# Swap by swap: a minibinder for a Planococcus DUF1033 protein

The target is a DUF1033 family protein from Planococcus.

Target sequence: MHEIFYTKGFEEPWWMLEGWEKDIRDQKSFDEFQEALAYFEERKKGMDQKFSSSKSKGQGAVAFWNEGDLAFCEECEENLQIYHGLLWTHNKKPINSF

Starting binder sequence: GASRRKKVFPFIRNADGDIVGLEIELVREDGETYYNLYLYDEDGEATEIRVYKSDVKDEFGAMTPDEIADLAFELYRELQ

Co-folded model of the target and the binder:
């Protein structure tokens, strides 16, 4: 099963640190690789138009941000850069190498 | 304050066989972002290696779990 997650948080999506699921804002599942690919590429294209900065890791993870778009991190008591992420997994593993 | 989030790597062993566990803790503290790598031996004793995000240029962000483990084992060996 292919899954594509949209995340919003203080870390790039490829970290998948303990608790990263709380950063998920949207997800979709697909049985077929080509369906997932079409959705991922379309979503990525739309986000490229919304954000000034991006960085890809492997073929299935992209971070998007606007430099200086900060939010207060209560635990750290400081403002941190907000990252929006697209993350593609297949059978619970990141697709391709991260 | 500090923000701490971690990732545990199951079924890990270095080439020499003396390390059998790895944890990464991403830390945001005092305007710094760094990674604490905890490498565990069979007795449960941990070696801690700190790596600052500025020094690794997103390498941890790009790495698969296996690649992160390989880097951690390389750093561990350099301490021996």
């Amino acid at each position: 099963m292919h899954e594509i997650f949209y995340t919003k948080g203080f870390e790039e999506p490829w970290w998948m640190l303990e608790g990263w699921e709380k950063d998920i804002r949207d997800q979709k599942s697909f049985d077929e690789f080509q369906e997932a690919l079409a959705y991922f590429e379309e979503r990525k294209k739309g986000m490229d138009q919304k954000f000034s900065s991006s960085k890809s890791k492997g073929q299935g993870a992209v971070a998007f941000w606007n430099e200086g778009d900060l939010a207060f991190c209560e635990e750290c008591e400081e403002n941190l850069q907000i990252y929006h992420g697209l993350l593609w997994t297949h059978n619970k593993k990141p697709i391709n190498s991260f | 304050g500090a923000s701490r989030r971690k990732k545990v790597f199951p079924f890990i062993r270095n080439a020499d066989g003396d390390i059998v566990g790895l944890e990464i803790e991403l830390v945001r503290e005092d305007g710094e972002t760094y990674y604490n790598l905890y490498l565990y031996d069979e007795d449960g004793e941990a070696t801690e290696i700190r790596v600052y995000k500025s020094d690794v240029k997103d390498e941890f962000g790009a790495m698969t779990p296996d690649e992160i483990a390989d880097l951690a084992f390389e750093l561990y060996r350099e301490l021996q």

Every structure and binding outcome here is a computed prediction, and nothing has been measured.

## 1. Ala62Met

Q: If we introduce Ala62Met, should we expect the binder to improve?

A: No, expect no meaningful change. With either side chain at this loop position, the binder has no reliable placement on the target, so there are no contacts to compare. The starting design remains the current lead.

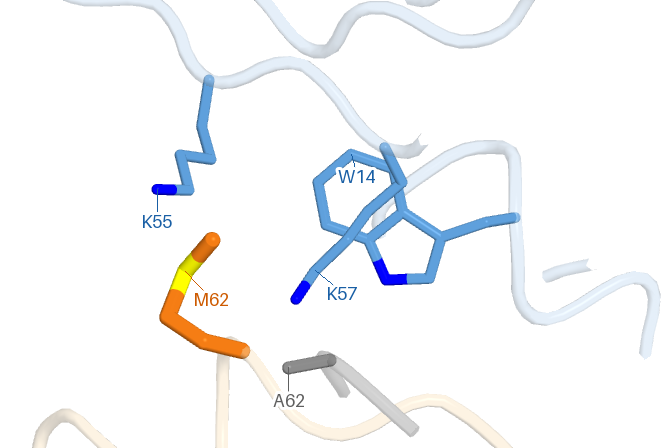
Ala62Met near target Trp14, Lys55 and Lys57, with the old binder laid onto the new pose, the old side chain gray, the new one orange and target residues blue. The close-ups each come from a single predicted structure, whose polar contacts are dashed; a bond that most other predictions lack is treated as absent in the text.

## 2. Ile24Val

Q: True or false: Ile24Val costs the binder some of its binding.

A: False; predicted binding is retained. This swap in the second strand shortens the side chain but keeps it branched and hydrophobic. Val24 makes no consistent target contact, and the swap is not kept.

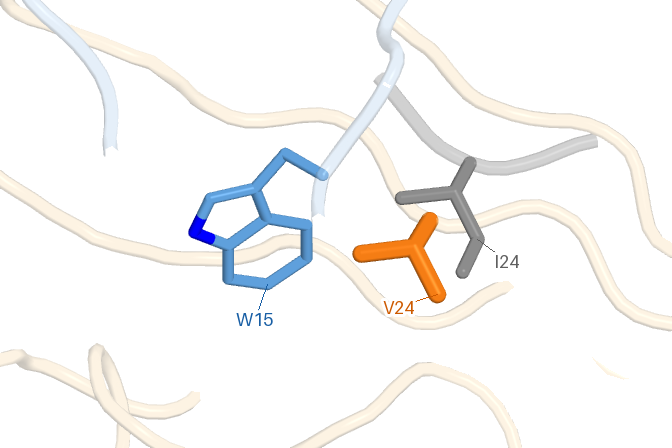
Ile24Val beside target Trp15.

## 3. Gly1Ser and Arg28Glu

Q: What is the net effect of combining Gly1Ser and Arg28Glu?

A: A net loss in predicted binding. One swap adds a small polar side chain at the binder's N-terminus, and the other reverses a charge in its second strand. Neither design docks convincingly, and we cannot tell which swap is responsible. Both are dropped.

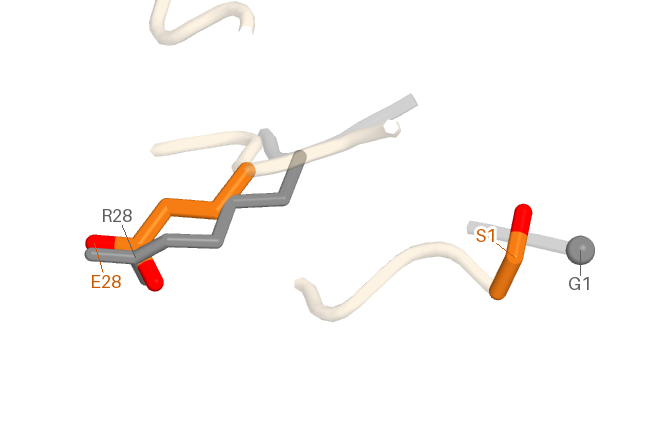
Arg28Glu and Gly1Ser, with the old binder laid onto the new pose and no target residue near enough to draw.

## 4. Ser3Asn

Q: In which direction does Ser3Asn push binding?

A: Downward, in the prediction. A larger amide replaces a hydroxyl in the binder's first strand. Placement is uncertain before and after, so contacts cannot explain the decline. Ser3 stays.

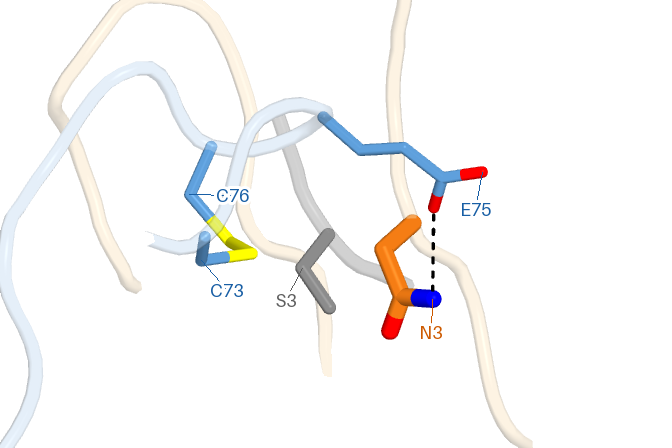
Ser3Asn with target Cys73, Glu75 and Cys76.

## 5. Arg5Lys

Q: Should we expect Arg5Lys to improve the binder?

A: No, expect about the same binding. In this variant, Lys5 on the first strand lies against target Glu11 and Leu17 and forms a salt bridge with Glu11. A long, positive side chain suits those neighbours, but the variant fares no better than the uncertainly placed current lead. Arg5 stays.

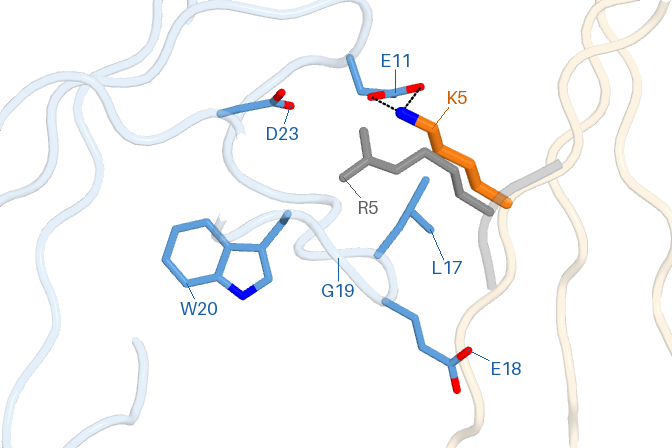
Arg5Lys among target residues including Glu11, Leu17 and Asp23.

## 6. Ile24Ser

Q: True or false: Ile24Ser weakens binding.

A: True, predicted binding falls. Neither design settles on the target, so contacts offer no explanation. Since valine is tolerated here and serine is not, the second strand may need a hydrophobic side chain to support the binder's fold. Ile24 stays.

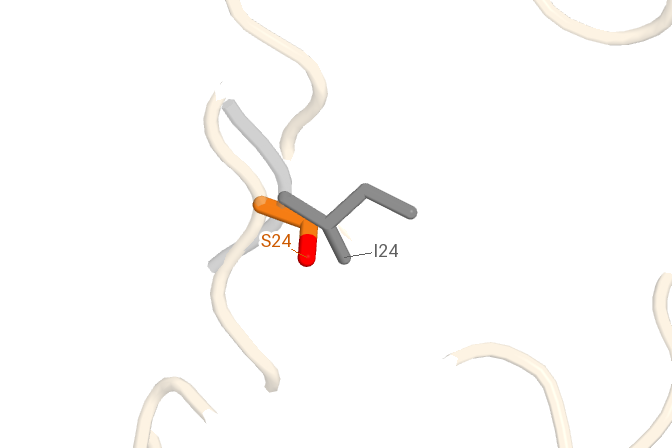
Ile24Ser, with the old binder overlaid on the new pose and no target residue within drawing range.

## 7. Leu26Val

Q: What is the net effect of giving the current lead Leu26Val?

A: A net gain in predicted binding. The binder now takes a defined position, with Val26 on its second strand resting against target Trp15 and Leu17. Valine favors strands and suits this hydrophobic patch, though leucine is hydrophobic too, so the reason for the gain is uncertain. This variant becomes the current lead.

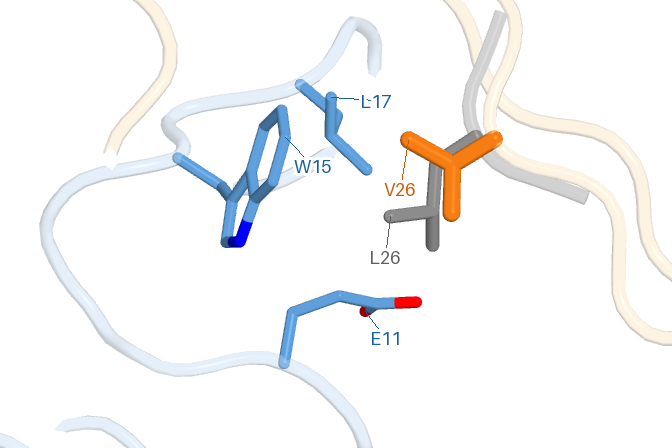
Leu26Val with target Glu11, Trp15 and Leu17.

## 8. Met63Asp

Q: Which way does Met63Asp move binding?

A: Sharply upward, by prediction. In a binder loop, Met63 only grazes target Trp14 and Trp15, whereas Asp63 forms a salt bridge with target Lys55. That pairing appears to outweigh both the nearby negative charge of target Glu12 and the loss of packing between binder Thr64 and target Phe98. Asp63 is carried forward.

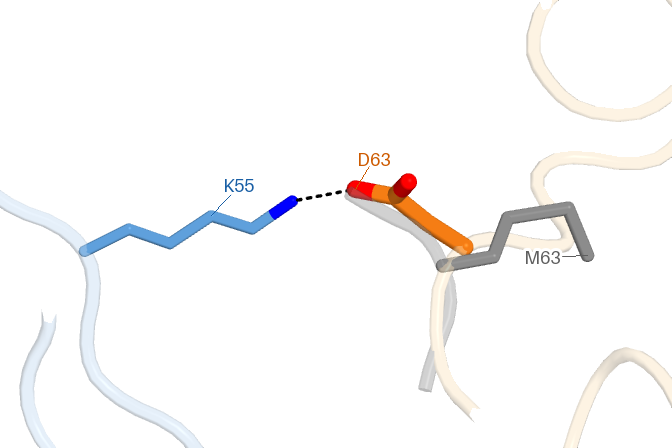
Met63Asp beside target Lys55.

## 9. Arg28Met

Q: If we introduce Arg28Met, should the binder improve?

A: No, expect no meaningful change. From the second strand, Arg28 lies against target Phe10, Glu11, Cys76 and Leu80, hydrogen-bonds to the Phe10 backbone and forms a salt bridge with Glu11. Met28 keeps only the packing against Phe10 and Leu80.

New contacts elsewhere may compensate: binder Ile24 meets target Trp15, the backbone of binder Asp30 hydrogen-bonds to target Glu78, and binder Lys53 pairs with target Glu12. The current lead keeps Arg28.

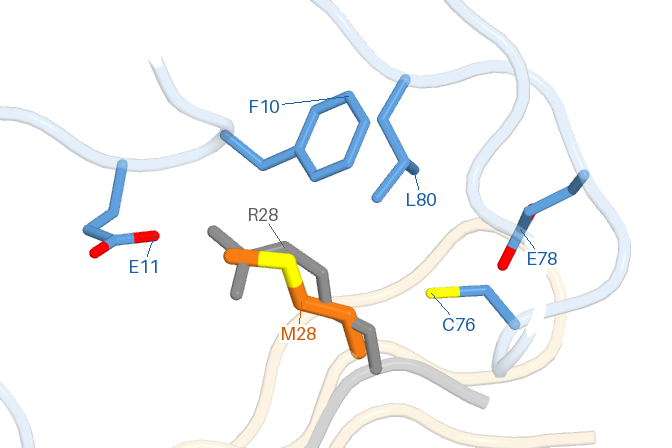
Arg28Met with target Phe10, Glu11, Cys76, Glu78 and Leu80.

## 10. Asp66Met

Q: True or false: Asp66Met costs the binder some binding.

A: False; it gains predicted binding. Asp66, in the second helix, hydrogen-bonds to target Ser97 and the backbone of target Phe98, and also rests against Phe98. Met66 retains only the packing. A flexible, nonpolar side chain probably suits the aromatic ring better than a carboxylate, which is costly to remove from water. Met66 joins the current lead.

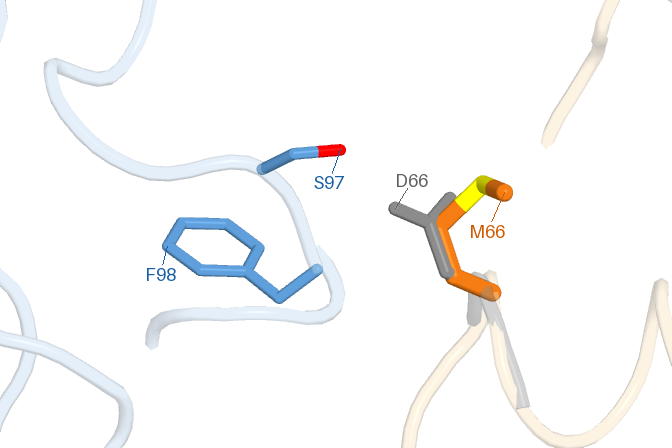
Asp66Met with target Ser97 and Phe98.

## 11. Ala2Val

Q: What is the net effect of Ala2Val on binding?

A: No net effect is predicted. This residue in the N-terminal loop hydrogen-bonds to target Glu75 backbone to backbone, which either side chain allows. An added hydrogen bond from the backbone of binder Gly1 to target Glu77 brings no evident benefit. Ala2 stays.

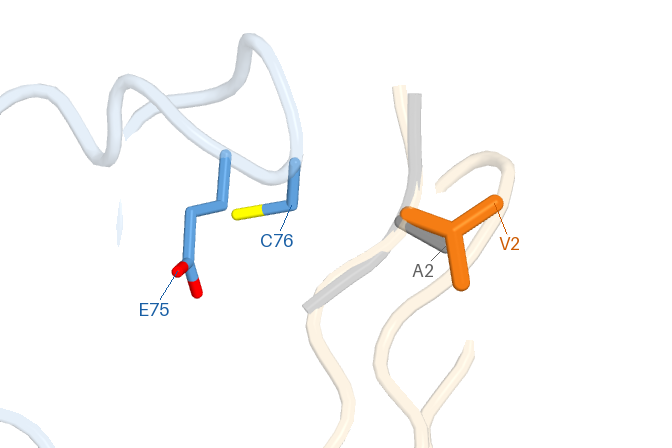
Ala2Val with target Glu75 and Cys76.

## 12. Gly1Trp

Q: In which direction does Gly1Trp push binding?

A: Steeply downward, in the prediction. The terminal Gly1 only brushes target Glu75, Cys76 and Glu77. Trp1 presses against Glu77, but binder Ala2 loses its backbone bond to target Glu75, and binder Arg5 loses its salt bridge with target Asp23. The bulky ring seems to dislodge the neighbouring stretch of binder. Gly1 stays.

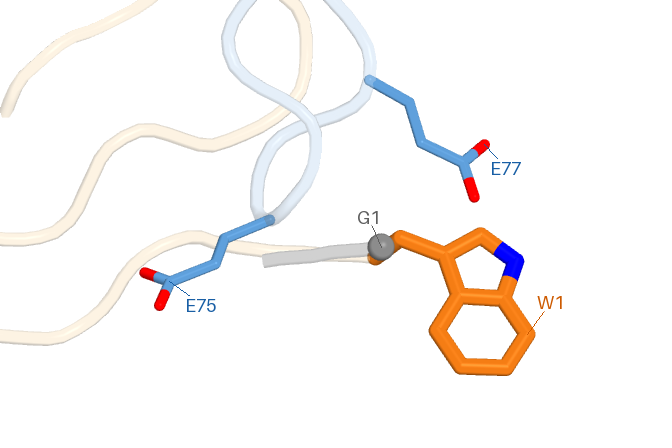
Gly1Trp with target Glu75 and Glu77.

## 13. Asn14Asp and Val26Leu

Q: If we introduce Asn14Asp and Val26Leu together, should we expect improvement?

A: No, expect little change. Binder loop position 14 has no lasting target contact in either form. On the second strand, Val26 touches target Trp15 and Leu17, while Leu26 here touches only Leu17. Binder Arg28 also stops packing against target Glu11. These losses do not show in the outcome, and neither swap is kept.

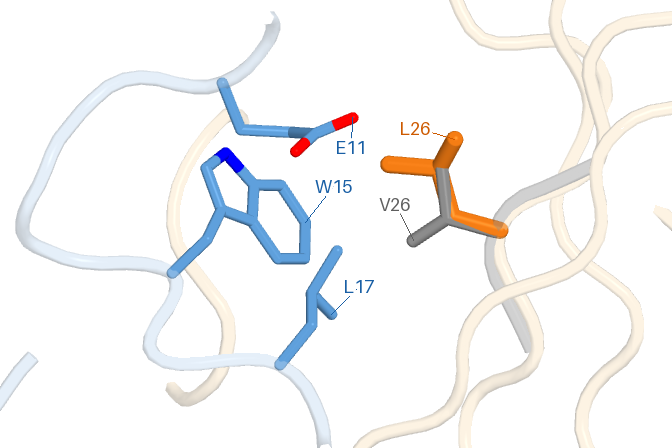
Val26Leu with target Glu11, Trp15 and Leu17.

## 14. Lys7Glu and Ile24Ala

Q: True or false: Lys7Glu with Ile24Ala costs the binder some binding.

A: True, and the predicted loss is large. Lys7 on the first strand lightly touches target Trp15, Met16 and Leu17, and Ile24 on the second skims target Trp15. After the swaps, the binder has no dependable placement. Glutamate may be repelled by the acidic target, or alanine may leave a gap in the binder's fold, but this variant cannot separate the two. Both are dropped.

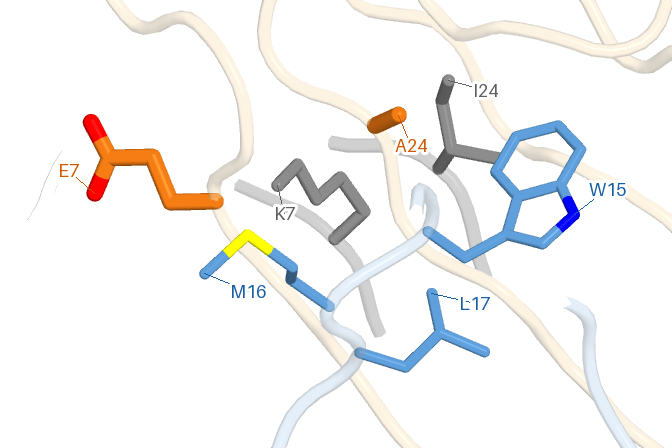
Lys7Glu and Ile24Ala with target Trp15, Met16 and Leu17.

## 15. Val26Leu and Lys57Leu

Q: What is the net effect of Val26Leu together with Lys57Leu in the binder?

A: A net gain in predicted binding. Leu26 keeps valine's contacts with target Trp15 and Leu17, and binder Lys7 gains a hydrogen bond to the backbone of target Met16. Binder position 57, in the first helix, has no persistent target contact before or after.

Since Val26Leu brings no gain alongside Asn14Asp, Leu57 may help indirectly through the binder's fold, but neither swap is tested alone on this lead. Both are carried forward.

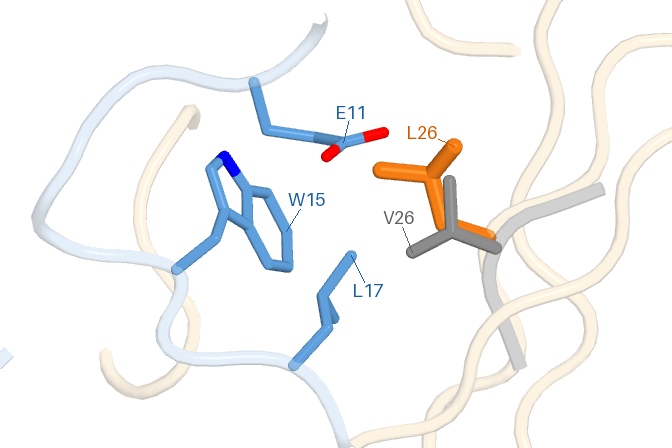
Val26Leu beside target Glu11, Trp15 and Leu17.

## 16. Arg28Asp

Q: Which way does Arg28Asp move binding?

A: Far downward, by prediction. Arg28 reaches target Phe10, Cys76 and Leu80 and pairs with target Glu11, but with Asp28 the binder no longer docks reliably. Methionine is tolerated here, so losing the positive charge is unlikely to be the whole cause. Aspartate is probably too short to pack and is also repelled by Glu11. Arg28 stays.

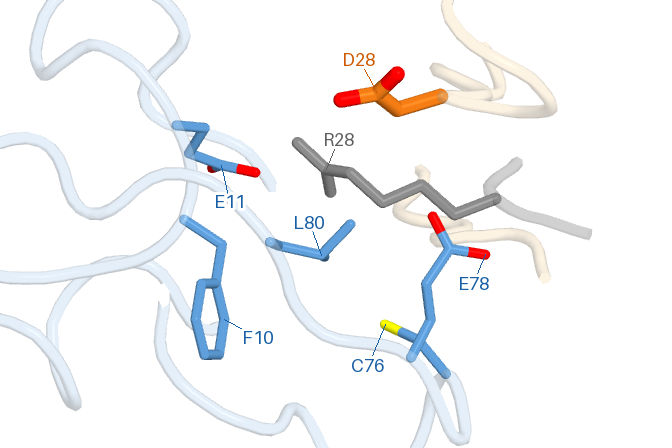
Arg28Asp with target Phe10, Glu11, Cys76, Glu78 and Leu80.

## 17. Asp63Met

Q: If we introduce Asp63Met, should we expect the binder to improve?

A: No, expect a large decline. In the current lead, Asp63 forms salt bridges with target Lys55 and Lys57, while its backbone hydrogen-bonds to target Trp14 and Trp15. Restoring methionine leaves the binder's position uncertain. The swap has a large effect in both directions, suggesting that this loop charge anchors the interface. Asp63 stays.

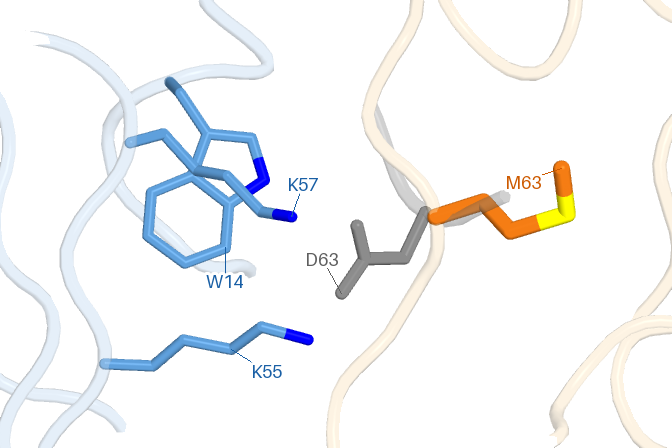
Asp63Met with target Trp14, Lys55 and Lys57.

## 18. Met66Tyr

Q: True or false: Met66Tyr sacrifices some binding.

A: False; predicted binding is retained. Like methionine, Tyr66 rests against target Phe98 from the second helix, and it also touches target Ser97. Either large, uncharged side chain appears adequate. The current lead keeps Met66.

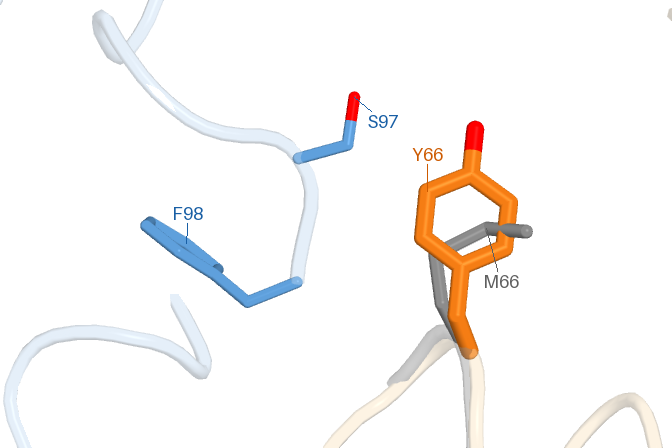
Met66Tyr with target Ser97 and Phe98.

## What this target wants

The best design is variant 15, which has a confidently modelled interface and is predicted to bind far better than the start. It carries Lys57Leu, Met63Asp and Asp66Met, with position 26 back at leucine.

Final binder sequence: GASRRKKVFPFIRNADGDIVGLEIELVREDGETYYNLYLYDEDGEATEIRVYKSDVLDEFGADTPMEIADLAFELYRELQ

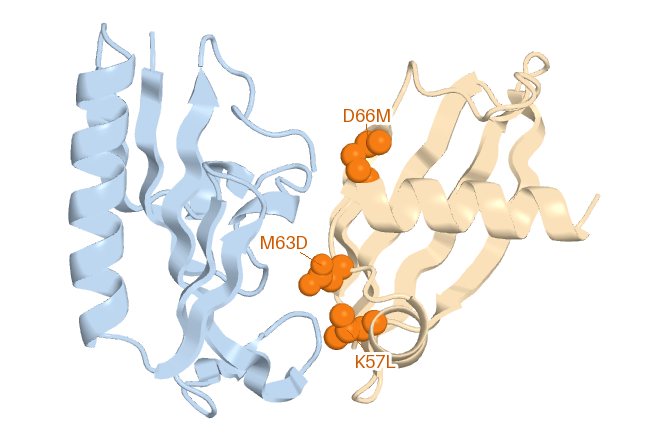
The whole final complex, with the target pale blue, the binder pale orange and side chains that differ from the start as orange spheres.

The predictions most clearly favor aspartate at binder position 63, facing target Lys55 and Lys57. Nearby, binder Glu67 also pairs with target Lys57, and binder Thr64 and Pro65 lie against target Trp14 and Phe98. Binder position 66 does well with methionine or tyrosine against that same Phe98.

On the binder's strands, the predictions favor a hydrophobic residue at 26 against target Trp15 and Leu17, with the choice of valine or leucine apparently depending on the rest of the sequence. Binder Tyr35 also covers Trp15. Binder position 28 needs a long side chain, arginine or methionine, to reach target Phe10 and Leu80. Binder Arg5 pairs with target Glu11 and Asp23, while binder Ala2, Ser3, Lys6 and Lys7 supply hydrogen bonds.

In the binder, the predictions disfavor methionine at 63, aspartate at 28, tryptophan at 1, asparagine at 3 and serine at 24. Glutamate at 7 or 28, alanine at 24 and serine at 1 are suspect, but appear only in paired swaps. Overall, the favored binder covers the target's exposed hydrophobic residues and meets the charges around them with opposite ones.